# Shaping an antibody interface against a DUF4242 protein

The target is a DUF4242 domain-containing protein from Bacteroidota, and the sequence used here may be just one domain of it. Its binding site combines helix surfaces, loops rich in nonpolar residues, and two acidic residues on strands.

Target sequence: MKKFIIERELPGAGKLTPSELKSIATKSCEVVDNLEAQYHWIQTFVTDNKLYCVHIAPDRETVLEHARQGGFPADKVSEVRSIMDPTTSA

Starting antibody Fv: VH: QVQLVQSGAEVKKPGASVKVSCKASGYTSFFSIVNWMRQAPGQGLEWMGWILIISGRPTYADKFQGRVTFTLDTSISTAYMELSRLRSDDTAVYYCARSDPGISGYVLPYWGQGTLVTVSS VL: DVVMTQSPLSLPVTLGQPASISCRSSQSLDDDDDRTRLHWYLQKPGQSPQLLIYLNSKRFSGVPDRFSGSGSGTDFTLKISRVEAEDVGVYYCMQSDHTPYTFGQGTKLEIK

Predicted starting complex, target first:
């Protein structure tokens, strides 16, 4: 129901190879499949030392449970209140 | 709760190599980072570098580049630090430490007990 | 390299009195989310370092509330509100904002 941005600190994240990213994604998908709540992983932006994940979940507690089950960092969890893009100007 | 147990003390001659092991037990994550530090007798702490568990890719402090190698054996939850061409000023207690992704990758809450390496002729 | 400078290097304290340890970095350690990568450790005699304070002001699990950390930019402080006998040892600040990670020289706390 709600959209979240999760910031995950990971030193050296920008140098992860496609194979290593595949392993992370596989683990994330397994965790999502095992959650008892509706949970949707939309995408993850990988920067030099940080991941920015976009998830849809019922609440912040479910986002944290996903992180706990997967052993993922969840350094900052922000609920998305609104979205704007160039079409908003119209 | 992560427990880190390091290999025992070693006595080496100048020019030799030493390999210190660091075995983890308890809950671990492949997002954890293993860091290595050393402390010469009566001295402060010096960071040697890290290794990412997810990639096995090390980063070394410039001072140790070319002499140190970090490796992992994930099948037995063990990290290794090997220091070559030992000198007497390499005599120190060597520590491994692990980050906790639930806290931060930049924080080292869990430390091994230390491994004394003595280099003497 | 970021140089971490501690003051004082020796800190004799009367049991039950407050203590304060300063740590200064040669470069700013600022972070935009109140997560400054400055940490405090205690190394008791014959032991491994143990984490006290992480990310400037956050107390690690099991650490008594008489320990607190504060500061910003280049100047950081660890405070002990009432020193106890178990607090004896060498205190280190550490920065993890820049590689190589660096430690202060240590502050030896002892009971007068």

Every structure and binding effect described here is inferred by computation, not observed in an experiment. Numbering runs sequentially along each chain and follows no antibody scheme. Binder residues are marked VH or VL, and unmarked residues belong to the target.

At the start, VH covers the loop residues Leu10, Pro11 and Gly71 to Pro73, along with the helix residues Lys15, Glu20, Ile24 and Lys27. Both chains reach Glu9, and VL also meets Asp75 and Lys76. Each variant is built on and compared with the template, the best design so far.

## 1. VH P101W/S104H

The VH P101W/S104H variant comes out far behind in the prediction. In the template, VH Pro101 rests against Pro73 and VH Ser104 hydrogen-bonds to Glu9. Two larger rings may crowd this part of CDR-H3, but the variant cannot be placed reliably, so its contacts offer no explanation.

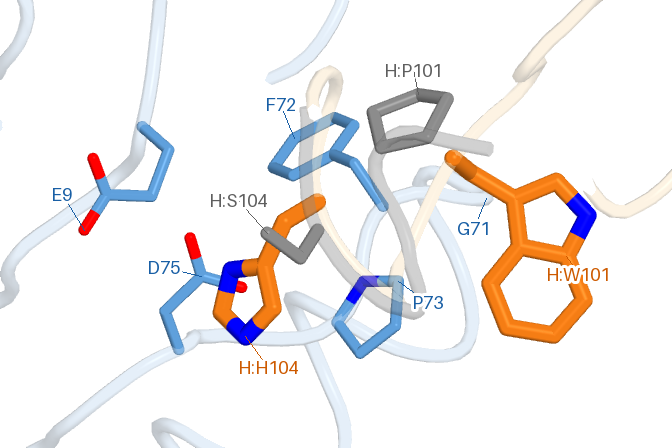
VH P101W/S104H near target Glu9, Phe72 and Pro73, with old side chains in gray, new ones in orange and target residues in blue. The close-ups each come from a single predicted structure, whose polar contacts are dashed; the text follows the consensus of the predictions, so the two can differ.

## 2. VL D33G/R35M

With VL D33G/R35M, the modelled interaction gets weaker. VL Asp33 forms a salt bridge with Lys76, while VL Arg35 pairs with Glu9 and Asp75. Neither uncharged replacement keeps a stable contact, which suggests that matching the target's charges matters here.

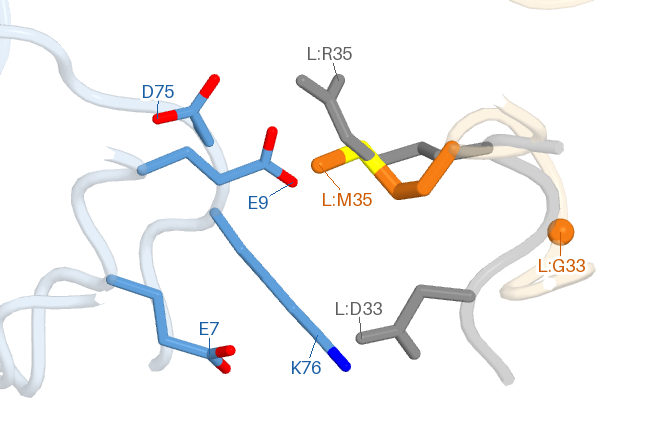
VL D33G/R35M with target Glu7, Glu9, Asp75 and Lys76.

## 3. VH S55I/P101W

VH S55I/P101W is inferior by the score. VH Ile55 lies against Glu20, as the serine does. VH Trp101 trades the proline's contact with Pro73 for Gly71 and Phe72, and VH Leu52 now reaches Leu10. These contacts do not clearly explain the setback.

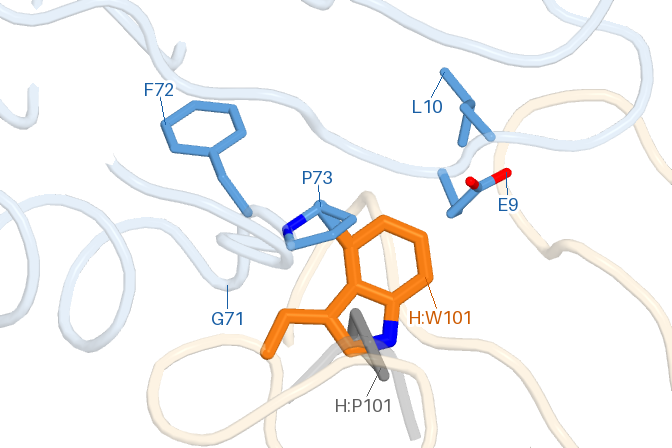
VH P101W beside target Gly71, Phe72 and Pro73.

## 4. VH S55R/R57N and VL R35I

Combining VH S55R/R57N with VL R35I gives a variant predicted to bind more weakly. The template's VH Arg57 hydrogen-bonds to the Lys15 backbone and pairs with Glu20, whereas asparagine only grazes Lys15. VH Arg55 hardly reaches Glu20, and VL Ile35 gives up the bridges to Glu9 and Asp75. VL Asp33 switches from Lys76 to Lys50 and nears the like-charged Glu9. A new backbone hydrogen bond from VH Gly56 to Glu20 apparently cannot compensate.

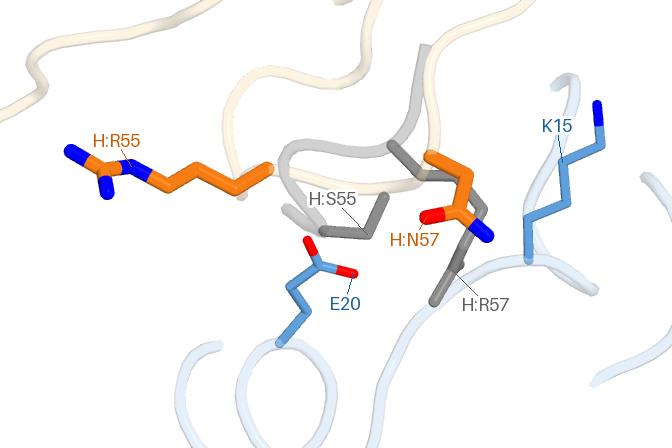
VH S55R/R57N near target Lys15 and Glu20, with the old binder overlaid on the new pose.

## 5. VH F30Y/F31S

The swaps VH F30Y/F31S leave the variant behind in the prediction. In the template, VH Phe30 leans on Ile24 and Lys27, and VH Phe31 sits among Leu10, Ile24, Phe72 and Pro73. A small polar serine would probably fill that nonpolar patch poorly, though the variant's placement is too uncertain to tell.

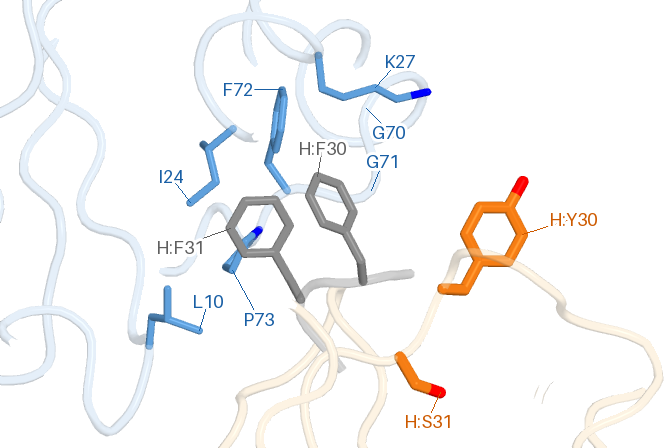
VH F30Y/F31S overlaid on the earlier design's pose, near target Leu10, Ile24, Lys27 and Phe72.

## 6. VH F30I/S55T/Y106A

The modelled interaction weakens with VH F30I/S55T/Y106A. VH Ile30 loses hold of Ile24 and Lys27, while VH Thr55 stays against Glu20. VH Ala106 keeps the tyrosine's contact with Glu9 but not with Pro11. Elsewhere, VH Phe31 leaves Leu10 and VL Arg37 approaches the positive Lys50. Removing two aromatic rings plausibly leaves the surfaces less well fitted.

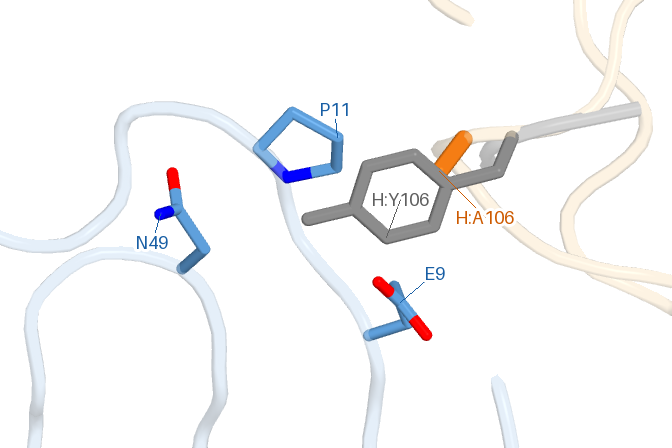
VH Y106A with target Glu9, Pro11 and Asn49.

## 7. VH P101A and VL R35L

By the score, VH P101A with VL R35L is inferior to the template. The swaps remove the proline that meets Pro73 and the arginine that bridges Glu9 and Asp75. Lost loop stiffness or lost charge could be responsible, but there is no dependable model of this complex to consult.

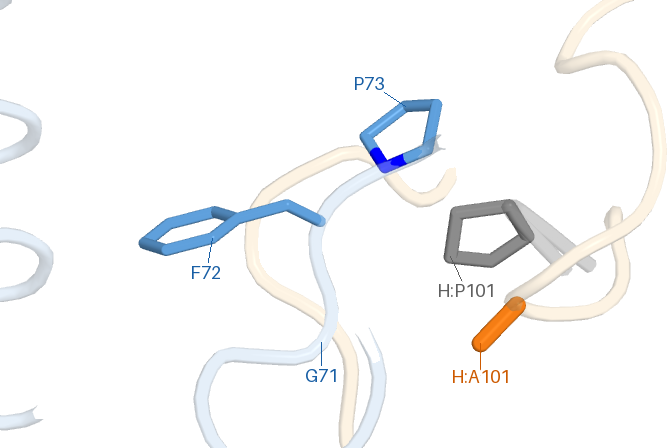
VH P101A overlaid on the earlier design's pose, beside target Gly71, Phe72 and Pro73.

## 8. VH R57H/Y106N

VH R57H/Y106N is predicted to bind more weakly. Shorter than arginine and mostly neutral, VH His57 only brushes Lys15 and Glu20. VH Asn106 hydrogen-bonds to Glu9 but no longer covers Pro11. VH Phe30 also slips off Lys27, and VL Arg35 loses its bridge to Glu9, so the losses seem to outweigh the new bond.

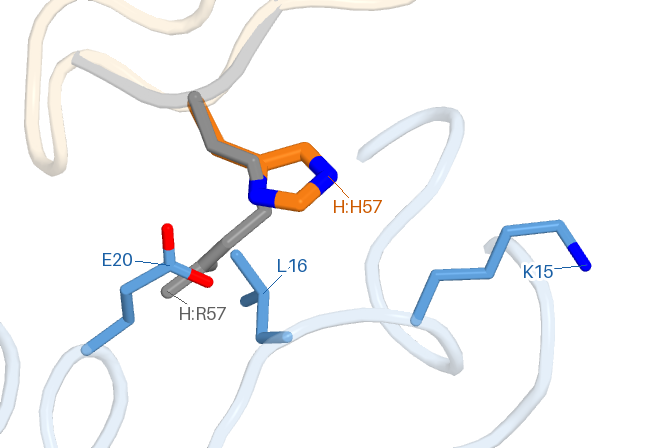
VH R57H near target Lys15, Leu16 and Glu20, with the old binder superimposed on the new pose.

## 9. VH L52I and VL R35S

Pairing VH L52I with VL R35S comes out behind in the prediction. Either side chain at VH 52 merely skims Pro11. The visible change is in VL, where the serine makes no lasting contact in place of the bridges to Glu9 and Asp75, and VL Asp33 loses its bridge to Lys76. Lost charge pairing is the likelier cause.

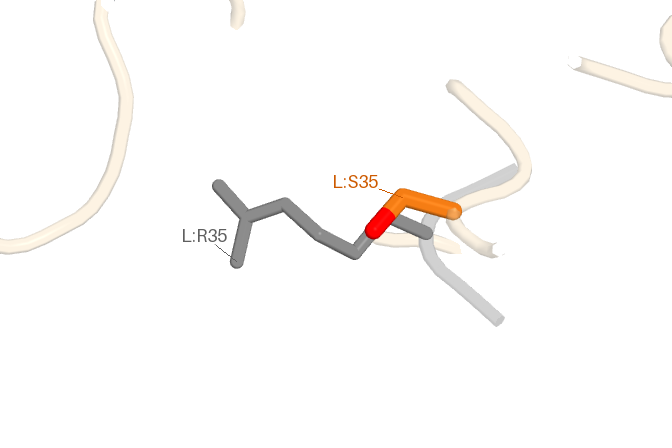
VL R35S with the old binder overlaid on the new pose and no target residue near enough to draw.

## 10. VH S29L/S55F/Y106L

With VH S29L/S55F/Y106L, predicted binding is weaker. VH Phe55 extends beyond Glu20 to Leu16, Ser23 and Ile24, VH Leu106 still covers Glu9 and Pro11, and VH Phe30 gains Phe72. However, VH Leu29 loses the serine's hydrogen bond to the Gly71 backbone, and VH Arg57 loses its bond to Lys15. Like charges also meet, VL Asp32 near Glu7 and VL Arg37 near Lys50. These polar costs may exceed the gain in packing.

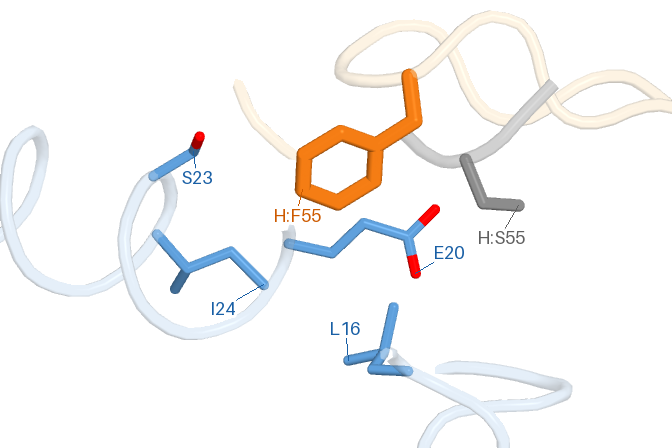
VH S55F with target Leu16, Glu20, Ser23 and Ile24.

## 11. VH Y27R/S55R

The VH Y27R/S55R variant is inferior by the score. VH Tyr27 sits at the fringe of Arg68, Gly70 and Gly71, and an arginine there brings a probably repulsive charge close to Arg68. VH Arg55 touches Glu20 as the serine does, without forming a salt bridge.

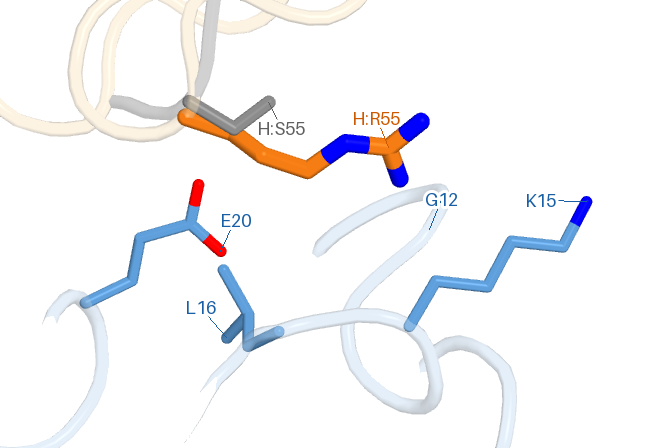
VH S55R near target Gly12, Lys15, Leu16 and Glu20.

## 12. VH P101S and VL D33F

VH P101S together with VL D33F weakens the modelled interaction. VH Ser101 meets Gly71 instead of Pro73, and VL Phe33 replaces the salt bridge to Lys76 with a glancing contact. Either loss could contribute. The starting design is still the template.

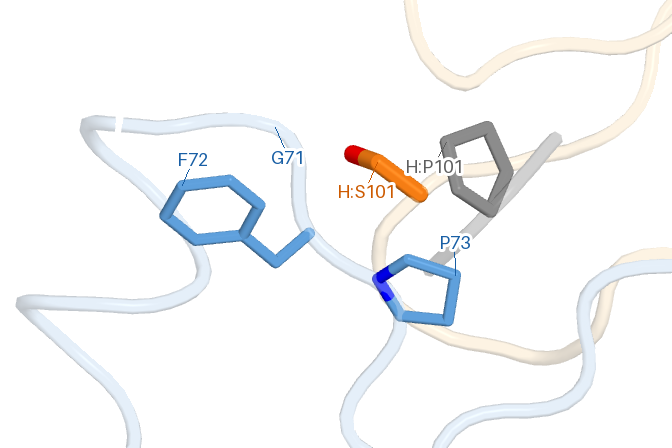
VH P101S beside target Gly71, Phe72 and Pro73.

## 13. VH I33Y/S55A/G105P

VH I33Y/S55A/G105P comes out far ahead in the prediction and becomes the template. Where VH Ile33 touches only Pro11, tyrosine covers Leu10 too and hydrogen-bonds to the Pro11 backbone. VH Pro105 settles against Glu9 and Pro11, where glycine offers little, and may also stiffen CDR-H3. VH Ala55 keeps the Glu20 contact.

Nearby, VH Leu52 gains Leu10, VH Ile54 gains Ser23, VH Phe31 exchanges Leu10 and Pro73 for Gly71, and VH Ser104 loses its bond to Glu9. A closer fit around Pro11 is a likely reason for the gain, though no single swap can take the credit.

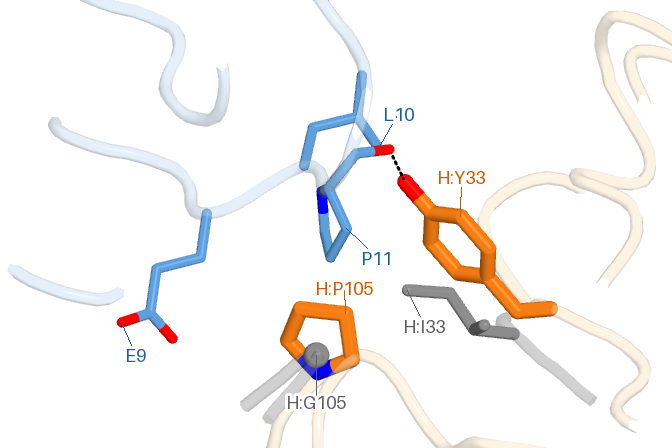
VH I33Y/G105P with target Glu9, Leu10 and Pro11.

## 14. VH Y33I/R57G and VL Y101M

The variant carrying VH Y33I/R57G and VL Y101M is predicted to bind far more weakly than the new template. VH Ile33 still touches Pro11 but loses Leu10 and the backbone hydrogen bond, and the neighbouring VH contacts revert. VH Gly57 gives up Lys15, Leu16 and the Glu20 salt bridge, while VL Met101 loses a faint contact with Pro11. Weakening two anchors at once could explain the size of the drop.

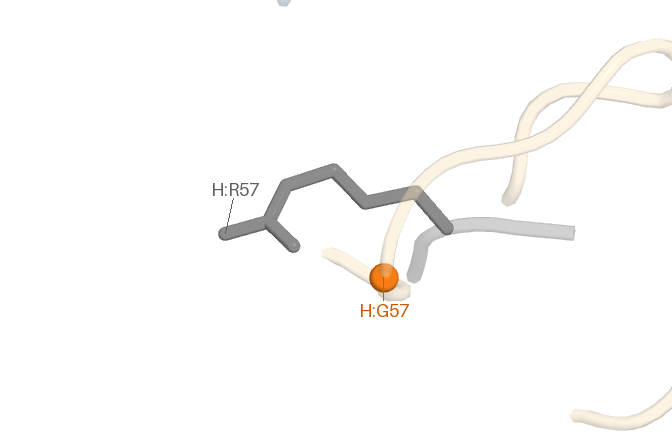
VH R57G with the old binder superimposed on the new pose and no target residue within drawing range.

## 15. VH F30Y/F31N

VH F30Y/F31N falls behind in the prediction. VH Tyr30 lies more firmly on Lys27 than the phenylalanine does. But VH Phe31 spans Ile24, Lys27, Gly71 and Phe72 in this template, and asparagine retains only Phe72. VH Ile54 also loses Ser23. As in variant 5, a smaller polar residue seems ill suited to this patch.

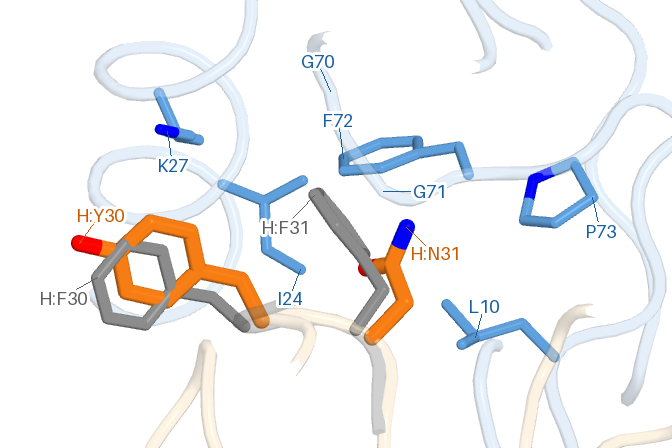
VH F30Y/F31N near target Ile24, Lys27, Gly71 and Phe72.

## 16. VH Y33H/L52I and VL R35Y

With VH Y33H/L52I and VL R35Y, the variant is far inferior by the score. VH His33 keeps both the packing and the hydrogen bond at Pro11 but loses Leu10, which VH Ile52 now only grazes. VL Arg35 is only loosely engaged with Glu9 and Asp75 in this template, and tyrosine just skims Glu9. VH Phe31 shifts from Ile24 and Gly71 to Leu10, Leu51 and Pro73, and VH Ile54 leaves Ser23. The Pro11 hydrogen bond alone appears insufficient.

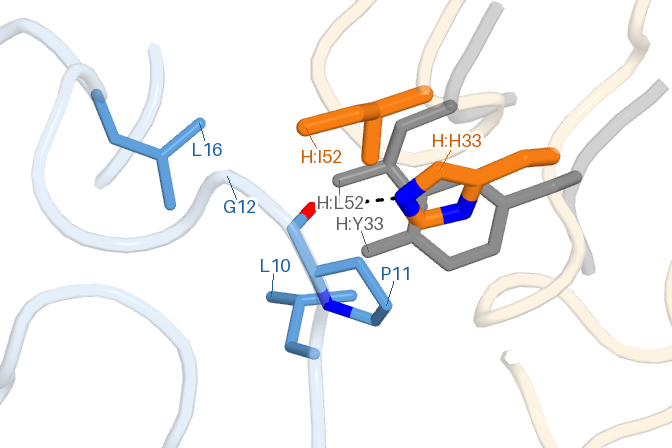
VH Y33H/L52I with target Leu10, Pro11, Gly12 and Leu16.

## 17. VH G102E/Y106R

With VH G102E/Y106R, the modelled interaction gets stronger, and both swaps enter the template. VH Arg106 preserves the tyrosine's packing against Glu9 and Pro11 and adds a salt bridge to Glu9. VH Glu102 reaches Pro73, where glycine has no stable contact. VL Asp32 no longer sits near the like-charged Glu9, although VH Phe31 loses Gly71 and VH Ile54 loses Ser23. Arginine's long stem and charged tip seem well matched to this spot, but either swap may contribute.

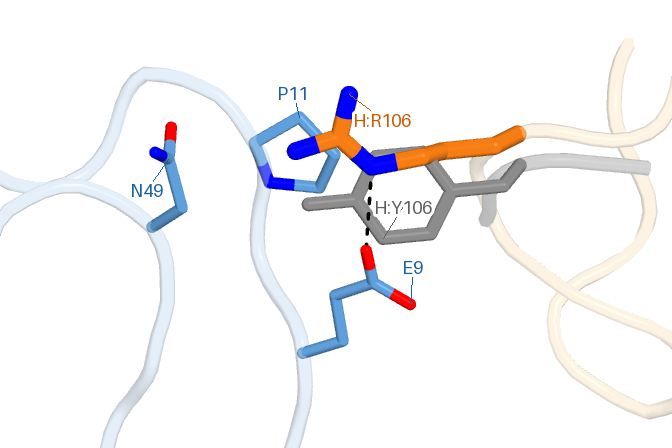
VH Y106R beside target Glu9, Pro11 and Asn49.

## 18. VH Y33F/W50F/R106I

VH Y33F/W50F/R106I is predicted to bind more weakly. Packing largely survives: VH Phe33 covers Leu10 and Pro11, VH Phe50 meets Pro11, and VH Ile106 touches Glu9 and Pro11. VH Phe31 even gains Gly70 and Gly71, and VH Ile54 regains Ser23. Missing are the Pro11 backbone hydrogen bond and the arginine's salt bridge to Glu9, which points to polar contacts, though the smaller ring at VH 50 may also matter.

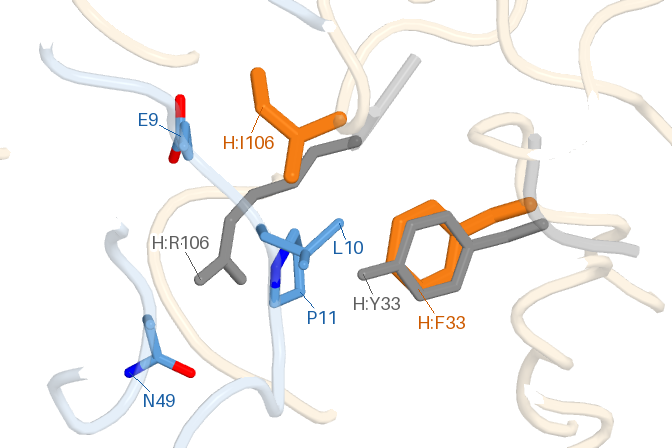
VH Y33F/R106I with target Glu9, Leu10, Pro11 and Asn49.

## What this target wants from a binder

The best design is variant 17, which carries VH I33Y/S55A/G102E/G105P/Y106R with VL unchanged. It comes out far ahead of the start in the prediction, and its interface is modelled with confidence.

Final design: VH: QVQLVQSGAEVKKPGASVKVSCKASGYTSFFSYVNWMRQAPGQGLEWMGWILIIAGRPTYADKFQGRVTFTLDTSISTAYMELSRLRSDDTAVYYCARSDPEISPRVLPYWGQGTLVTVSS VL: DVVMTQSPLSLPVTLGQPASISCRSSQSLDDDDDRTRLHWYLQKPGQSPQLLIYLNSKRFSGVPDRFSGSGSGTDFTLKISRVEAEDVGVYYCMQSDHTPYTFGQGTKLEIK

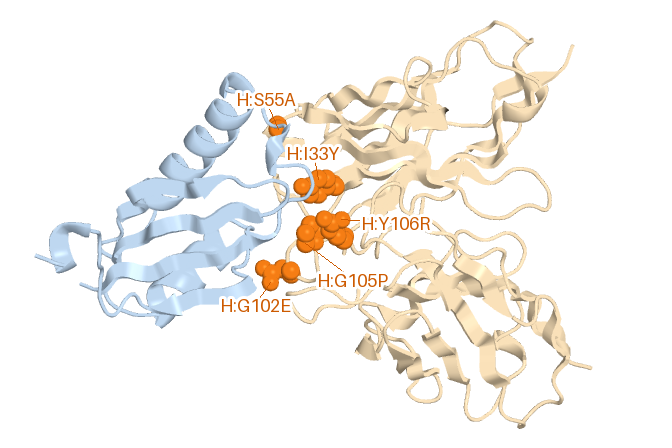
The whole final complex, with the target in pale blue, the binder in pale orange and side chains that differ from the start as orange spheres.

The predictions favor a close wrap around Leu10 and Pro11. VH Tyr33 supplies both a ring for packing and a hydrogen bond to the backbone, supported by VH Trp50, VH Leu52 and VH Pro105. They also favor arginines facing the target's acids: VH Arg106 and VL Arg37 at Glu9, VL Arg35 at Glu9 and Asp75, and VH Arg57 at Glu20, where it also holds the Lys15 backbone.

Around Ile24 and Phe72, the favored side chains are large and nonpolar, as in VH Phe31 and VH Ile54. VH Ser29 bonds to the Gly71 backbone, VH Pro101 and VH Glu102 meet Pro73, and a small alanine suffices at VH 55.

Because every variant combines swaps, these preferences remain inferences. On that footing, the predictions argue against removing the charge-paired arginines, putting small polar residues at VH 31, replacing VH Tyr33 or VH Pro101, or buying extra packing at the cost of hydrogen bonds to the target's backbone.